Substitutions in a minibinder against bacterial archease

The starting design is a 73-residue minibinder that sits along a beta strand of its target, the bacterial protein archease. The binder's third strand pairs with that strand through backbone hydrogen bonds, while its second helix lies across the end of a target helix and the nearby loops. All structures and effects on binding here come from structure prediction, so they are presumably sensible guesses, but none is measured.

Target sequence: MSGKGFEILEHPADIGFRAFGQTREELFENAAAALFYLTCGMSAVEERESREIAATGKDEETLLYGWLAELLAVAETEHLVFRRVDVTALGAESVRGTAYGEAYDAARHEMGTNIKAITFHQMKVEETAEGWSARVFVDV

Starting binder sequence: SYGPDQYEKYKDVIDELRENGVEARVFEAEGYPDRVIIELAFNDEGRFREVELFLREKMARKFLERFLRQVQQ

The predicted pose of the binder on its target:
């Protein structure tokens, strides 16, 4: 078996983003913001409702994955568009926050990319001297 | 990695984003000829945001135009 089959499985076909923050909390908030900017979350979205968001994970990548996946799942299940999120608690293996937005309204909300799932593909969370960064790919 | 700057291709929308307080830059994505990297840096209602988007090239103009419409509101 050659290594070429393995290489084919690792080529990305999806889209993604990098987000940055001076703190872990800002990183999680900014990663959520990037997700919202890809979908629909900007000034046309009002902060009429809020939802508590919670996730756990044993390492930084798993924790960020859970955070973003829960945001996506709650928005989809409750037919909401989120504009903003505040991280209210962030530990080594847990995160809680409040996401703000409103019910989706086709007359007011211009849809962007329909994101099907957050993936682990090439996901990376790093702390450097300049702050925190994350790389995330999504399935569309 | 970042490839060549694509300012001239997207100049019209990039300039207008800058007039609305959004620093936007578009690059070819090195090693991915049908992808671009879009850098955004702006103040989002009192919170400074800095993000890089990795998108299909064919999506880039539509994304930038939608983003511009949203920040103008």
């Amino acid at each position: 078996m050659s290594g070429k089959g393995f290489e084919i499985l690792e080529h990305p076909a999806d889209i993604g983003f990098r987000a940055f923050g001076q703190t872990r909390e800002e990183l999680f908030e900014n990663a959520a913001a990037a997700l919202f900017y890809l979908t629909c979350g900007m000034s046309a979205v009002e902060e009429r409702e809020s939802r508590e968001i919670a996730a756990t994970g044993k390492d930084e990548e798993t924790l960020l994955y859970g955070w973003l996946a829960e945001l996506l799942a709650v928005a989809e299940t409750e037919h909401l568009v989120f504009r903003r999120v505040d991280v209210t608690a962030l530990g080594a293996e847990s995160v809680r926050g409040t996401a703000y937005g409103e019910a989706y309204d086709a007359a007011r909300h211009e849809m962007g990319t329909n994101i099907k799932a957050i993936t682990f593909h090439q996901m990376k969370v790093e702390e450097t001297a300049e702050g925190w960064s994350a790389r995330v790919f999504v399935d569309v | 990695s970042y490839g060549p700057d694509q300012y001239e291709k997207y100049k019209d929308v990039i300039d207008e984003l800058r007039e609305n307080g959004v620093e936007a830059r578009v690059f070819e994505a090195e090693g991915y000829p049908d992808r671009v990297i879009i850098e955004l840096a702006f103040n989002d209602e009192g919170r400074f945001r800095e993000v890089e988007l990795f998108l299909r090239e064919k999506m880039a103009r539509k994304f930038l135009e939608r983003f511009l419409r949203q920040v103008q509101q």

Each step is made on the baseline, meaning the best design so far, and is carried forward only if it ranks higher. Target residues are always identified as such; all others are the binder's.

Step 1 combines Arg47 to Met, Val51 to Ile, Phe67 to Leu and Gln70 to Ser, and ranks far lower than the starting design. Met47 gives up a salt bridge to target Asp86 and a hydrogen bond to the backbone of target Val85, and Leu67 loses the phenyl ring's contacts with target Tyr37 and Met42. Ile51 gains packing against target Ala34 and Tyr37, and Ser70 still hydrogen bonds to target Ser43. The losses seem to outweigh the gains, though no single substitution can be blamed.

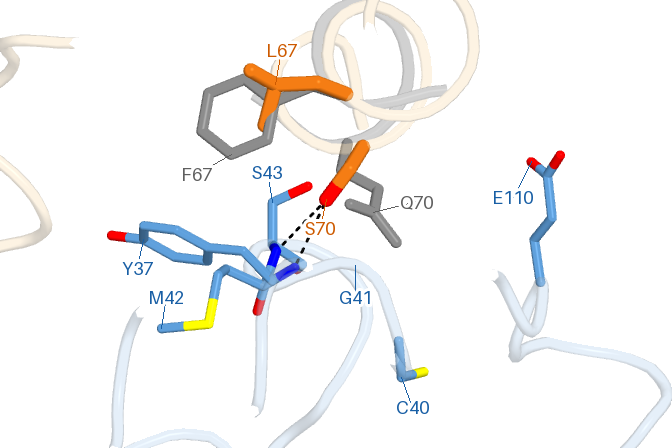
Gln70 to Ser and Phe67 to Leu near target Tyr37, Met42 and Ser43, with old side chains gray, new ones orange and target residues blue. Dashes in these pictures mark polar contacts in a single prediction; the description keeps to bonds found in a majority of the models.

Step 2, Glu52 to Val, is expected to reduce affinity sharply. Valine preserves the third strand's backbone pairing with target Arg18 and still rests against target Arg18 and Phe20. It cannot form glutamate's salt bridge to that arginine, which suggests that the charge matters beyond the packing.

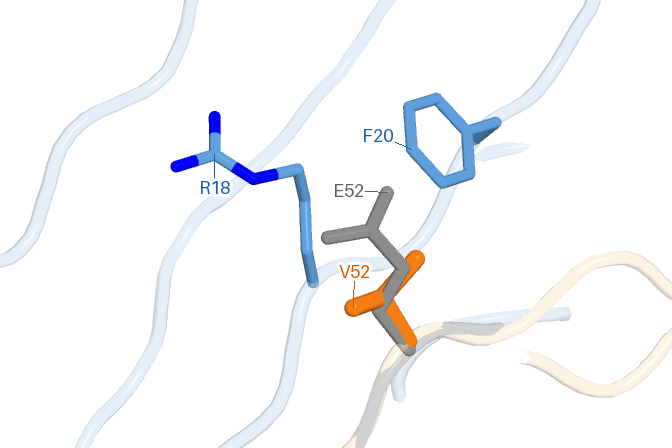
Glu52 to Val beside target Arg18 and Phe20.

In step 3, changing the C-terminal Gln73 to Ala lowers the ranking. Glutamine only grazes target Ser43 and Ala44, and alanine still grazes the serine, so the contacts do not explain the drop.

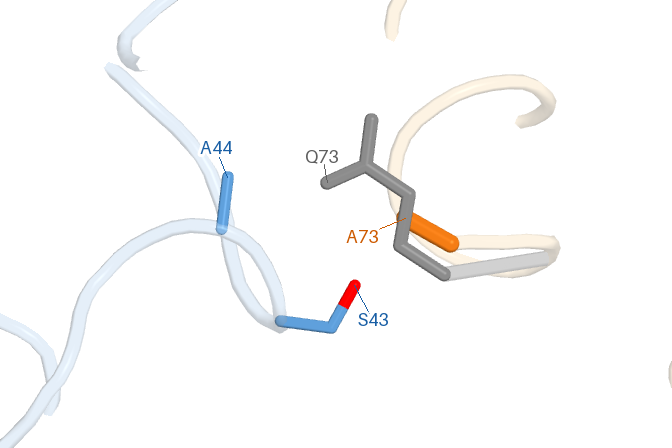
Gln73 to Ala beside target Ser43 and Ala44.

Step 4, Phe54 to Leu, ranks far below the baseline. On the third strand, the ring covers target Ile15, Gly16 and Phe137. Leucine keeps the backbone bond to the glycine but loses the isoleucine, and Arg49 loses its hydrogen bond to target Tyr37, although Tyr32 picks up contacts. Glycine has no side chain, and a broad ring probably fills the space above it better.

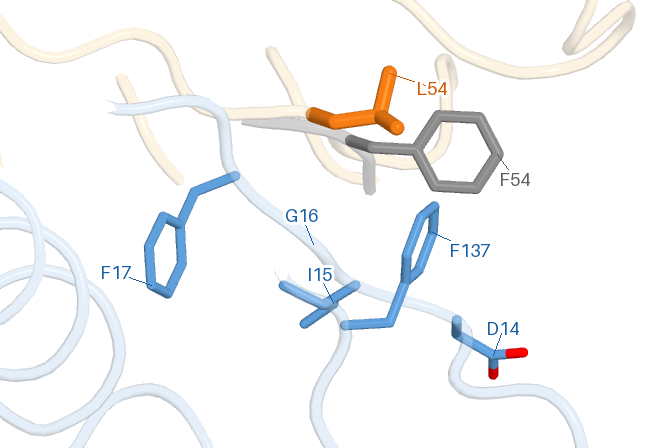
Phe54 to Leu over target Ile15, Gly16 and Phe137.

Step 5 changes Arg35 to Lys, and the ranking hardly moves. This second-strand residue trades a hydrogen bond to the backbone of target Ala13 for contact with target Asp14. Either positive side chain appears acceptable beside this acidic loop.

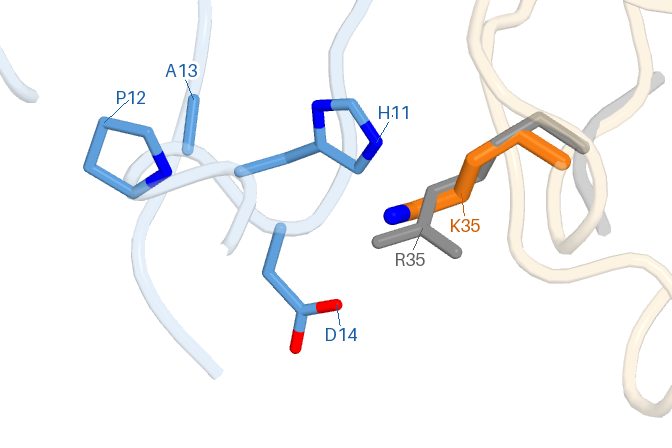
Arg35 to Lys near target Ala13 and Asp14.

Step 6 brings together Phe48 to Pro, Leu53 to Phe, Leu55 to Trp and Phe67 to Met, and ranks lower. Phe53 adds contact with target Phe17, Trp55 reaches target Leu38 and Thr113, and Met67 keeps target Met42 but leaves target Tyr37. Meanwhile, Phe54 and Met59 both come away from target Ile15. Position 48 had little contact to lose, but proline lacks a backbone NH and may disturb the third strand. These effects cannot be separated here.

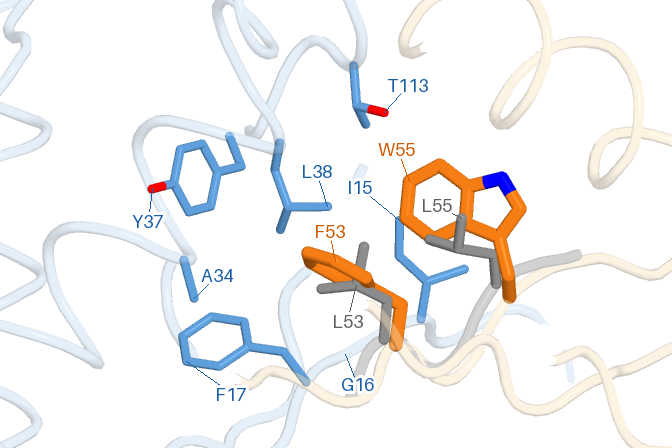
Leu53 to Phe and Leu55 to Trp among target Ile15, Phe17, Leu38 and Thr113.

With Arg47 to Gln in step 7, predicted affinity falls steeply. The arginine, at the start of the third strand, bonds to target Asp86 and the backbone of target Val85, whereas glutamine merely brushes target Glu29 and Asn30. Glu50 and Glu52 also slip off target Phe20. A long, positive side chain seems to be needed, which fits step 1 too.

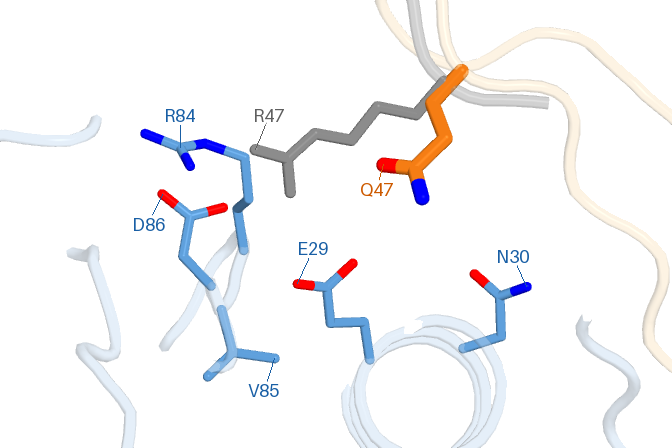
Arg47 to Gln near target Glu29, Val85 and Asp86.

Step 8 takes Leu53 to Phe on its own, and it ranks higher. Leucine leans only on target Leu38, while the ring also meets target Phe17, Ala34 and Tyr37. It probably fills the hydrophobic space between the target's strand and helix more completely, implying that the drop in step 6 involved the accompanying substitutions. Phe53 joins the baseline.

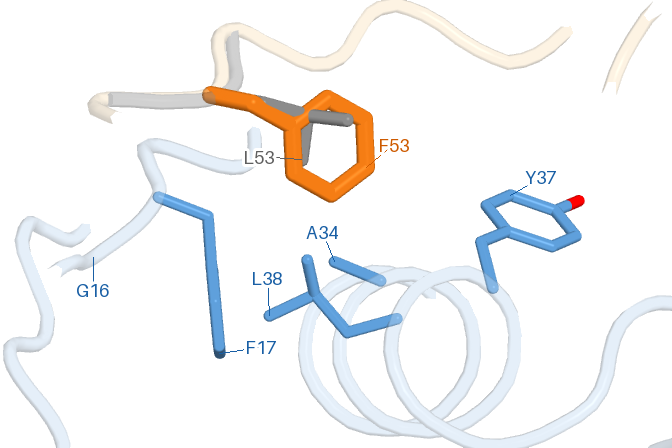
Leu53 to Phe among target Phe17, Ala34, Tyr37 and Leu38.

Step 9, Glu16 to Lys, ranks about level with the new baseline. Neither residue at this first-helix position makes lasting contact with the target, which is presumably why reversing the charge matters so little.

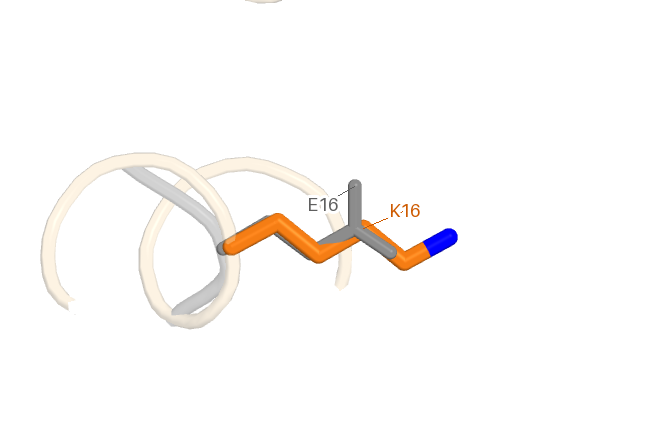
Glu16 to Lys, with no target residue close enough to draw.

Step 10 makes Glu45 to Tyr, Glu50 to Leu, Glu52 to Ala and Arg66 to His, and the result ranks far lower. Tyr45 hydrogen bonds to target Glu47 in place of a salt bridge to target Arg83, and Leu50 settles against target Phe20. However, Ala52 loses the salt bridge to target Arg18, and His66 no longer bonds to the backbone of target Tyr37, Leu38 and Cys40. Arg47 also parts from target Asp86. Step 2 makes position 52 a likely contributor, though perhaps not the only one.

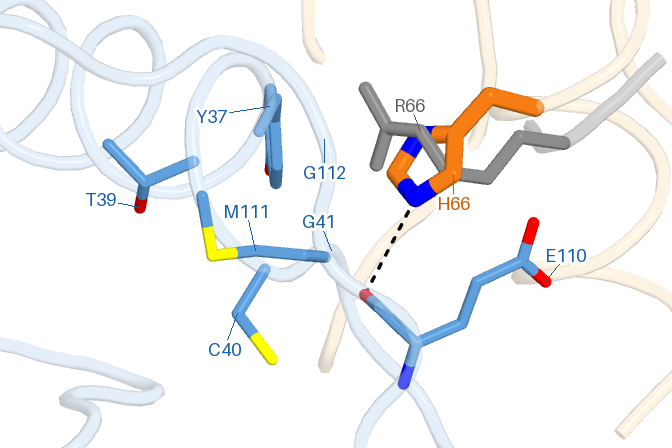
Arg66 to His near target Tyr37, Cys40, Glu110 and Gly112.

Arg35 to His, in step 11, leaves expected affinity essentially unchanged. In the current baseline, arginine makes both a salt bridge to target Asp14 and a hydrogen bond to its backbone. Histidine retains only the hydrogen bond, so this salt bridge looks dispensable.

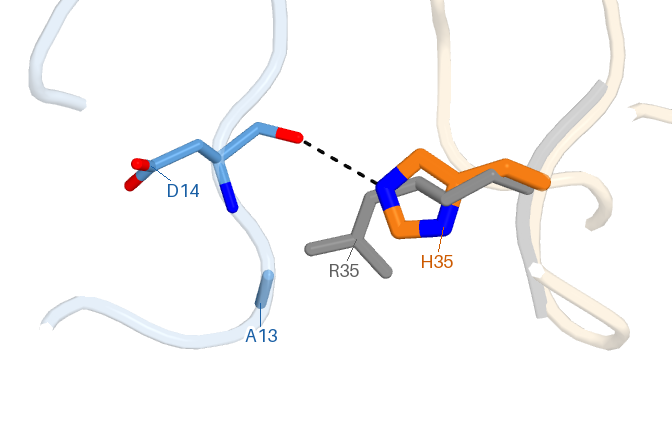
Arg35 to His beside target Ala13 and Asp14.

Step 12, Glu45 to Arg, is expected to enhance affinity. This loop residue lies between target Glu47 and Arg83, so either charge meets one partner and one like charge. Glutamate pairs with target Arg83; arginine instead pairs with target Glu47 and also lies against target Arg83. That added packing may tip the balance despite the repulsion. Arg45 is carried forward alongside Phe53.

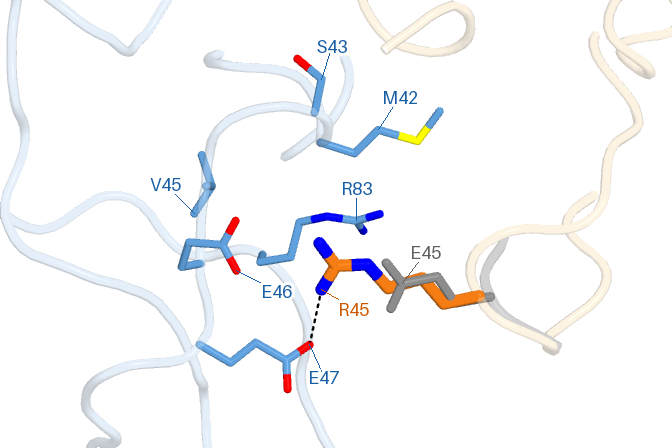
Glu45 to Arg near target Glu47 and Arg83.

In step 13, Glu52 to Tyr ranks lower. Like valine earlier, tyrosine maintains the strand pairing and the contacts with target Arg18 and Phe20, but forfeits the salt bridge. Neither a small nor a large neutral side chain seems to replace the carboxylate.

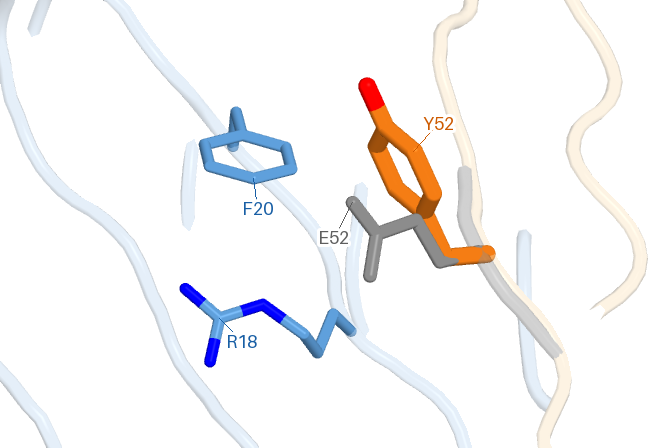
Glu52 to Tyr beside target Arg18 and Phe20.

Step 14 combines Arg45 to Asp, Arg66 to Met, Arg69 to Asn and Val71 to Trp, and is expected to reduce affinity. Asp45 and Asn69 lose the salt bridges to target Glu47 and Glu110, respectively. Met66 still lies along target Glu110 and Gly112, but its side chain cannot donate hydrogen bonds to the backbone of target Tyr37 and Leu38. Trp71 loses valine's contact with target Met42. Any of these losses could contribute.

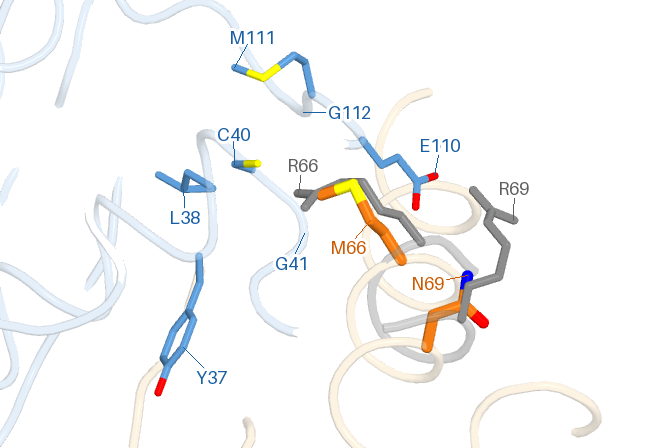
Arg66 to Met and Arg69 to Asn near target Tyr37, Leu38 and Glu110.

Step 15, Leu55 to His, drops the design far down the ranking. Both residues touch target Ile15 from the third strand, but with histidine present, Met59 leaves that isoleucine and Glu52 leaves target Phe20. A polar ring plausibly fits poorly in this hydrophobic cluster and unsettles its neighbors.

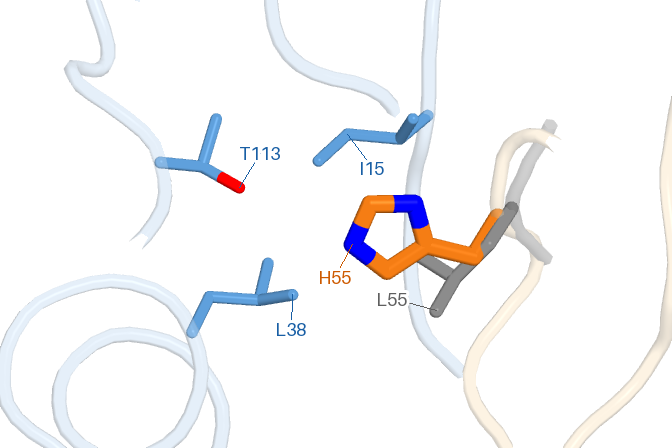
Leu55 to His among target Ile15, Leu38 and Thr113.

Step 16 changes Glu50 to Arg and roughly ties with the baseline. Glutamate only skims target Ala19 and Phe20, while arginine lies against the phenyl ring. That extra third-strand contact apparently adds little by itself, and the substitution is not kept.

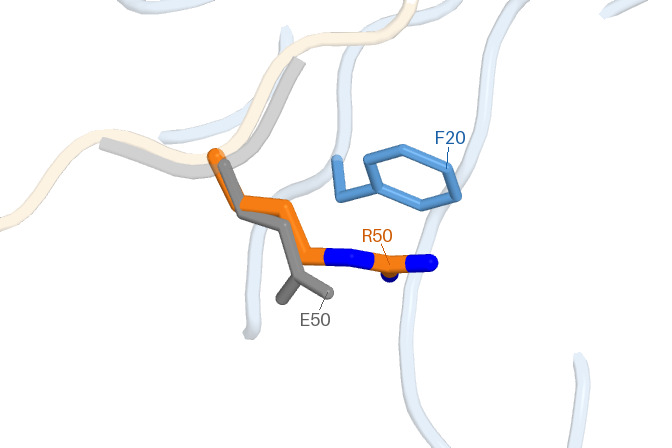
Glu50 to Arg beside target Phe20.

For step 17, Phe54 to Arg, predicted affinity is reduced. Arginine preserves the backbone bond to target Gly16 and still reaches target Phe137, but it no longer covers the glycine. As in step 4, a flat aromatic ring appears to suit this surface better.

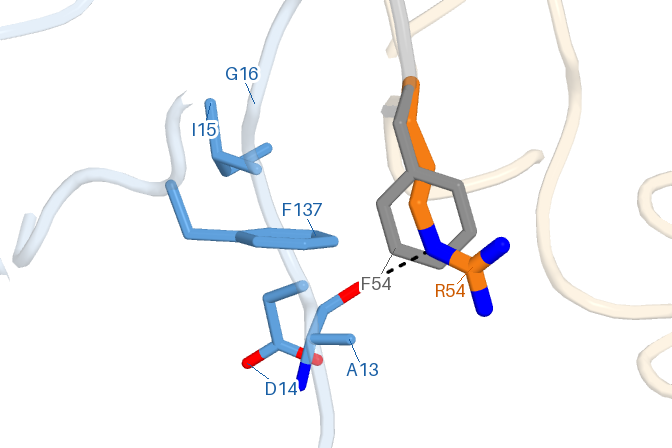
Phe54 to Arg near target Gly16 and Phe137.

Step 18 introduces Tyr32 to Phe, Phe42 to Tyr, Arg49 to Ser and Arg66 to Pro, and ranks far lower. The binder cannot be placed reliably on the target, so there are no new contacts to interpret. In the baseline, Tyr32 has no stable contact, Phe42 touches target Tyr37 and Met42, Arg49 hydrogen bonds to target Asn30 and Tyr37, and Arg66 bonds to the end of the target helix. Shortening Arg49 and putting proline in the binder's second helix are both plausible causes, but neither is isolated.

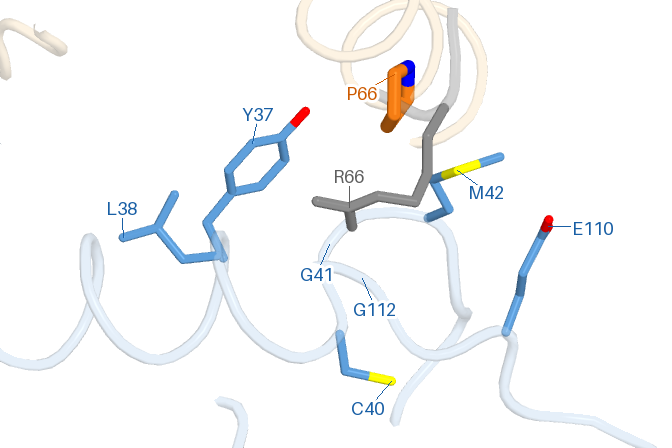
Arg66 to Pro with target Tyr37, Leu38, Glu110 and Gly112.

Step 19 introduces Tyr32 to His, Phe42 to Leu, Glu50 to Arg and Gln70 to Asp, and ranks higher. Gln70, on the second helix, bonds to the backbone of target Cys40 and touches target Gly41. Asp70 instead nestles along target Gly41, Met42 and Ser43, hydrogen bonding to the backbone of the latter two and to the serine side chain. A short carboxylate is well suited to a loop's NH and hydroxyl groups. His32 makes no lasting contact, Leu42 keeps target Tyr37 but loses target Met42, and Arg50 again meets target Phe20. Elsewhere, Leu55 leaves target Ile15 and Phe67 leaves target Met42. Asp70 offers a tempting explanation, and Arg50 alone made little difference, but the gain belongs to the group, and all four are kept.

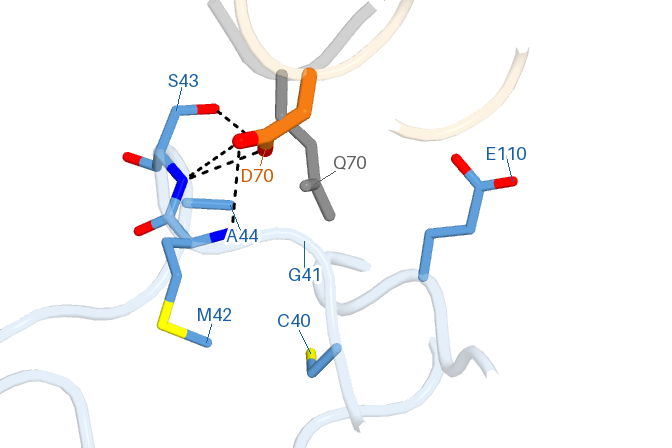
Gln70 to Asp beside target Gly41, Met42 and Ser43.

The design from step 19 is the best overall. It ranks far higher than the start and has a confidently predicted interface. It carries Tyr32 to His, Phe42 to Leu, Glu45 to Arg, Glu50 to Arg, Leu53 to Phe and Gln70 to Asp.

Final binder sequence: SYGPDQYEKYKDVIDELRENGVEARVFEAEGHPDRVIIELALNDRGRFRRVEFFLREKMARKFLERFLRDVQQ

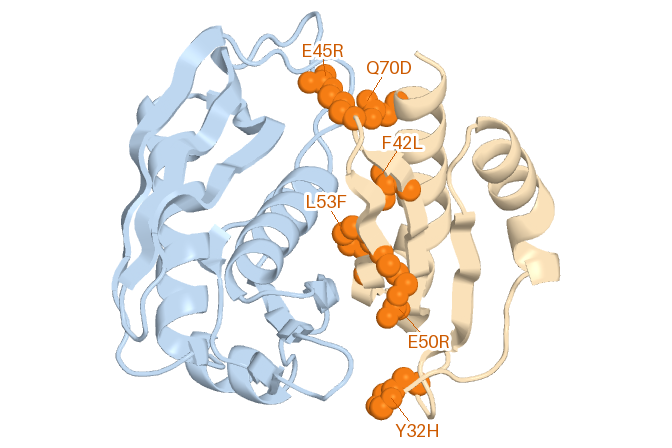
The whole final complex, with the target pale blue, the binder pale orange and side chains that differ from the start as orange spheres.

For this target, the predictions favor a binder whose third strand pairs with target Gly16 and Arg18 and carries closely matched side chains. These are glutamate at 52 for target Arg18, phenylalanine at 53 between target Phe17 and the helix, phenylalanine at 54 over target Gly16 and Phe137, and a hydrophobic leucine at 55. They also favor arginine at 45, facing target Glu47, and at 47, which pairs with target Asp86 at the start and target Glu29 in the final design.

With less certainty, because these positions changed only in groups, they favor Arg49 and Phe67 around target Tyr37, Arg66 at the end of the target helix, Arg69 opposite target Glu110, and Asp70 against the loop holding target Ser43. Positions 16, 35 and 50 tolerate the alternatives tried singly. The changes to avoid, by these predictions, are neutralizing 47 or 52, removing the ring at 54, making 55 polar and, more tentatively, placing proline in the interface strand or helix.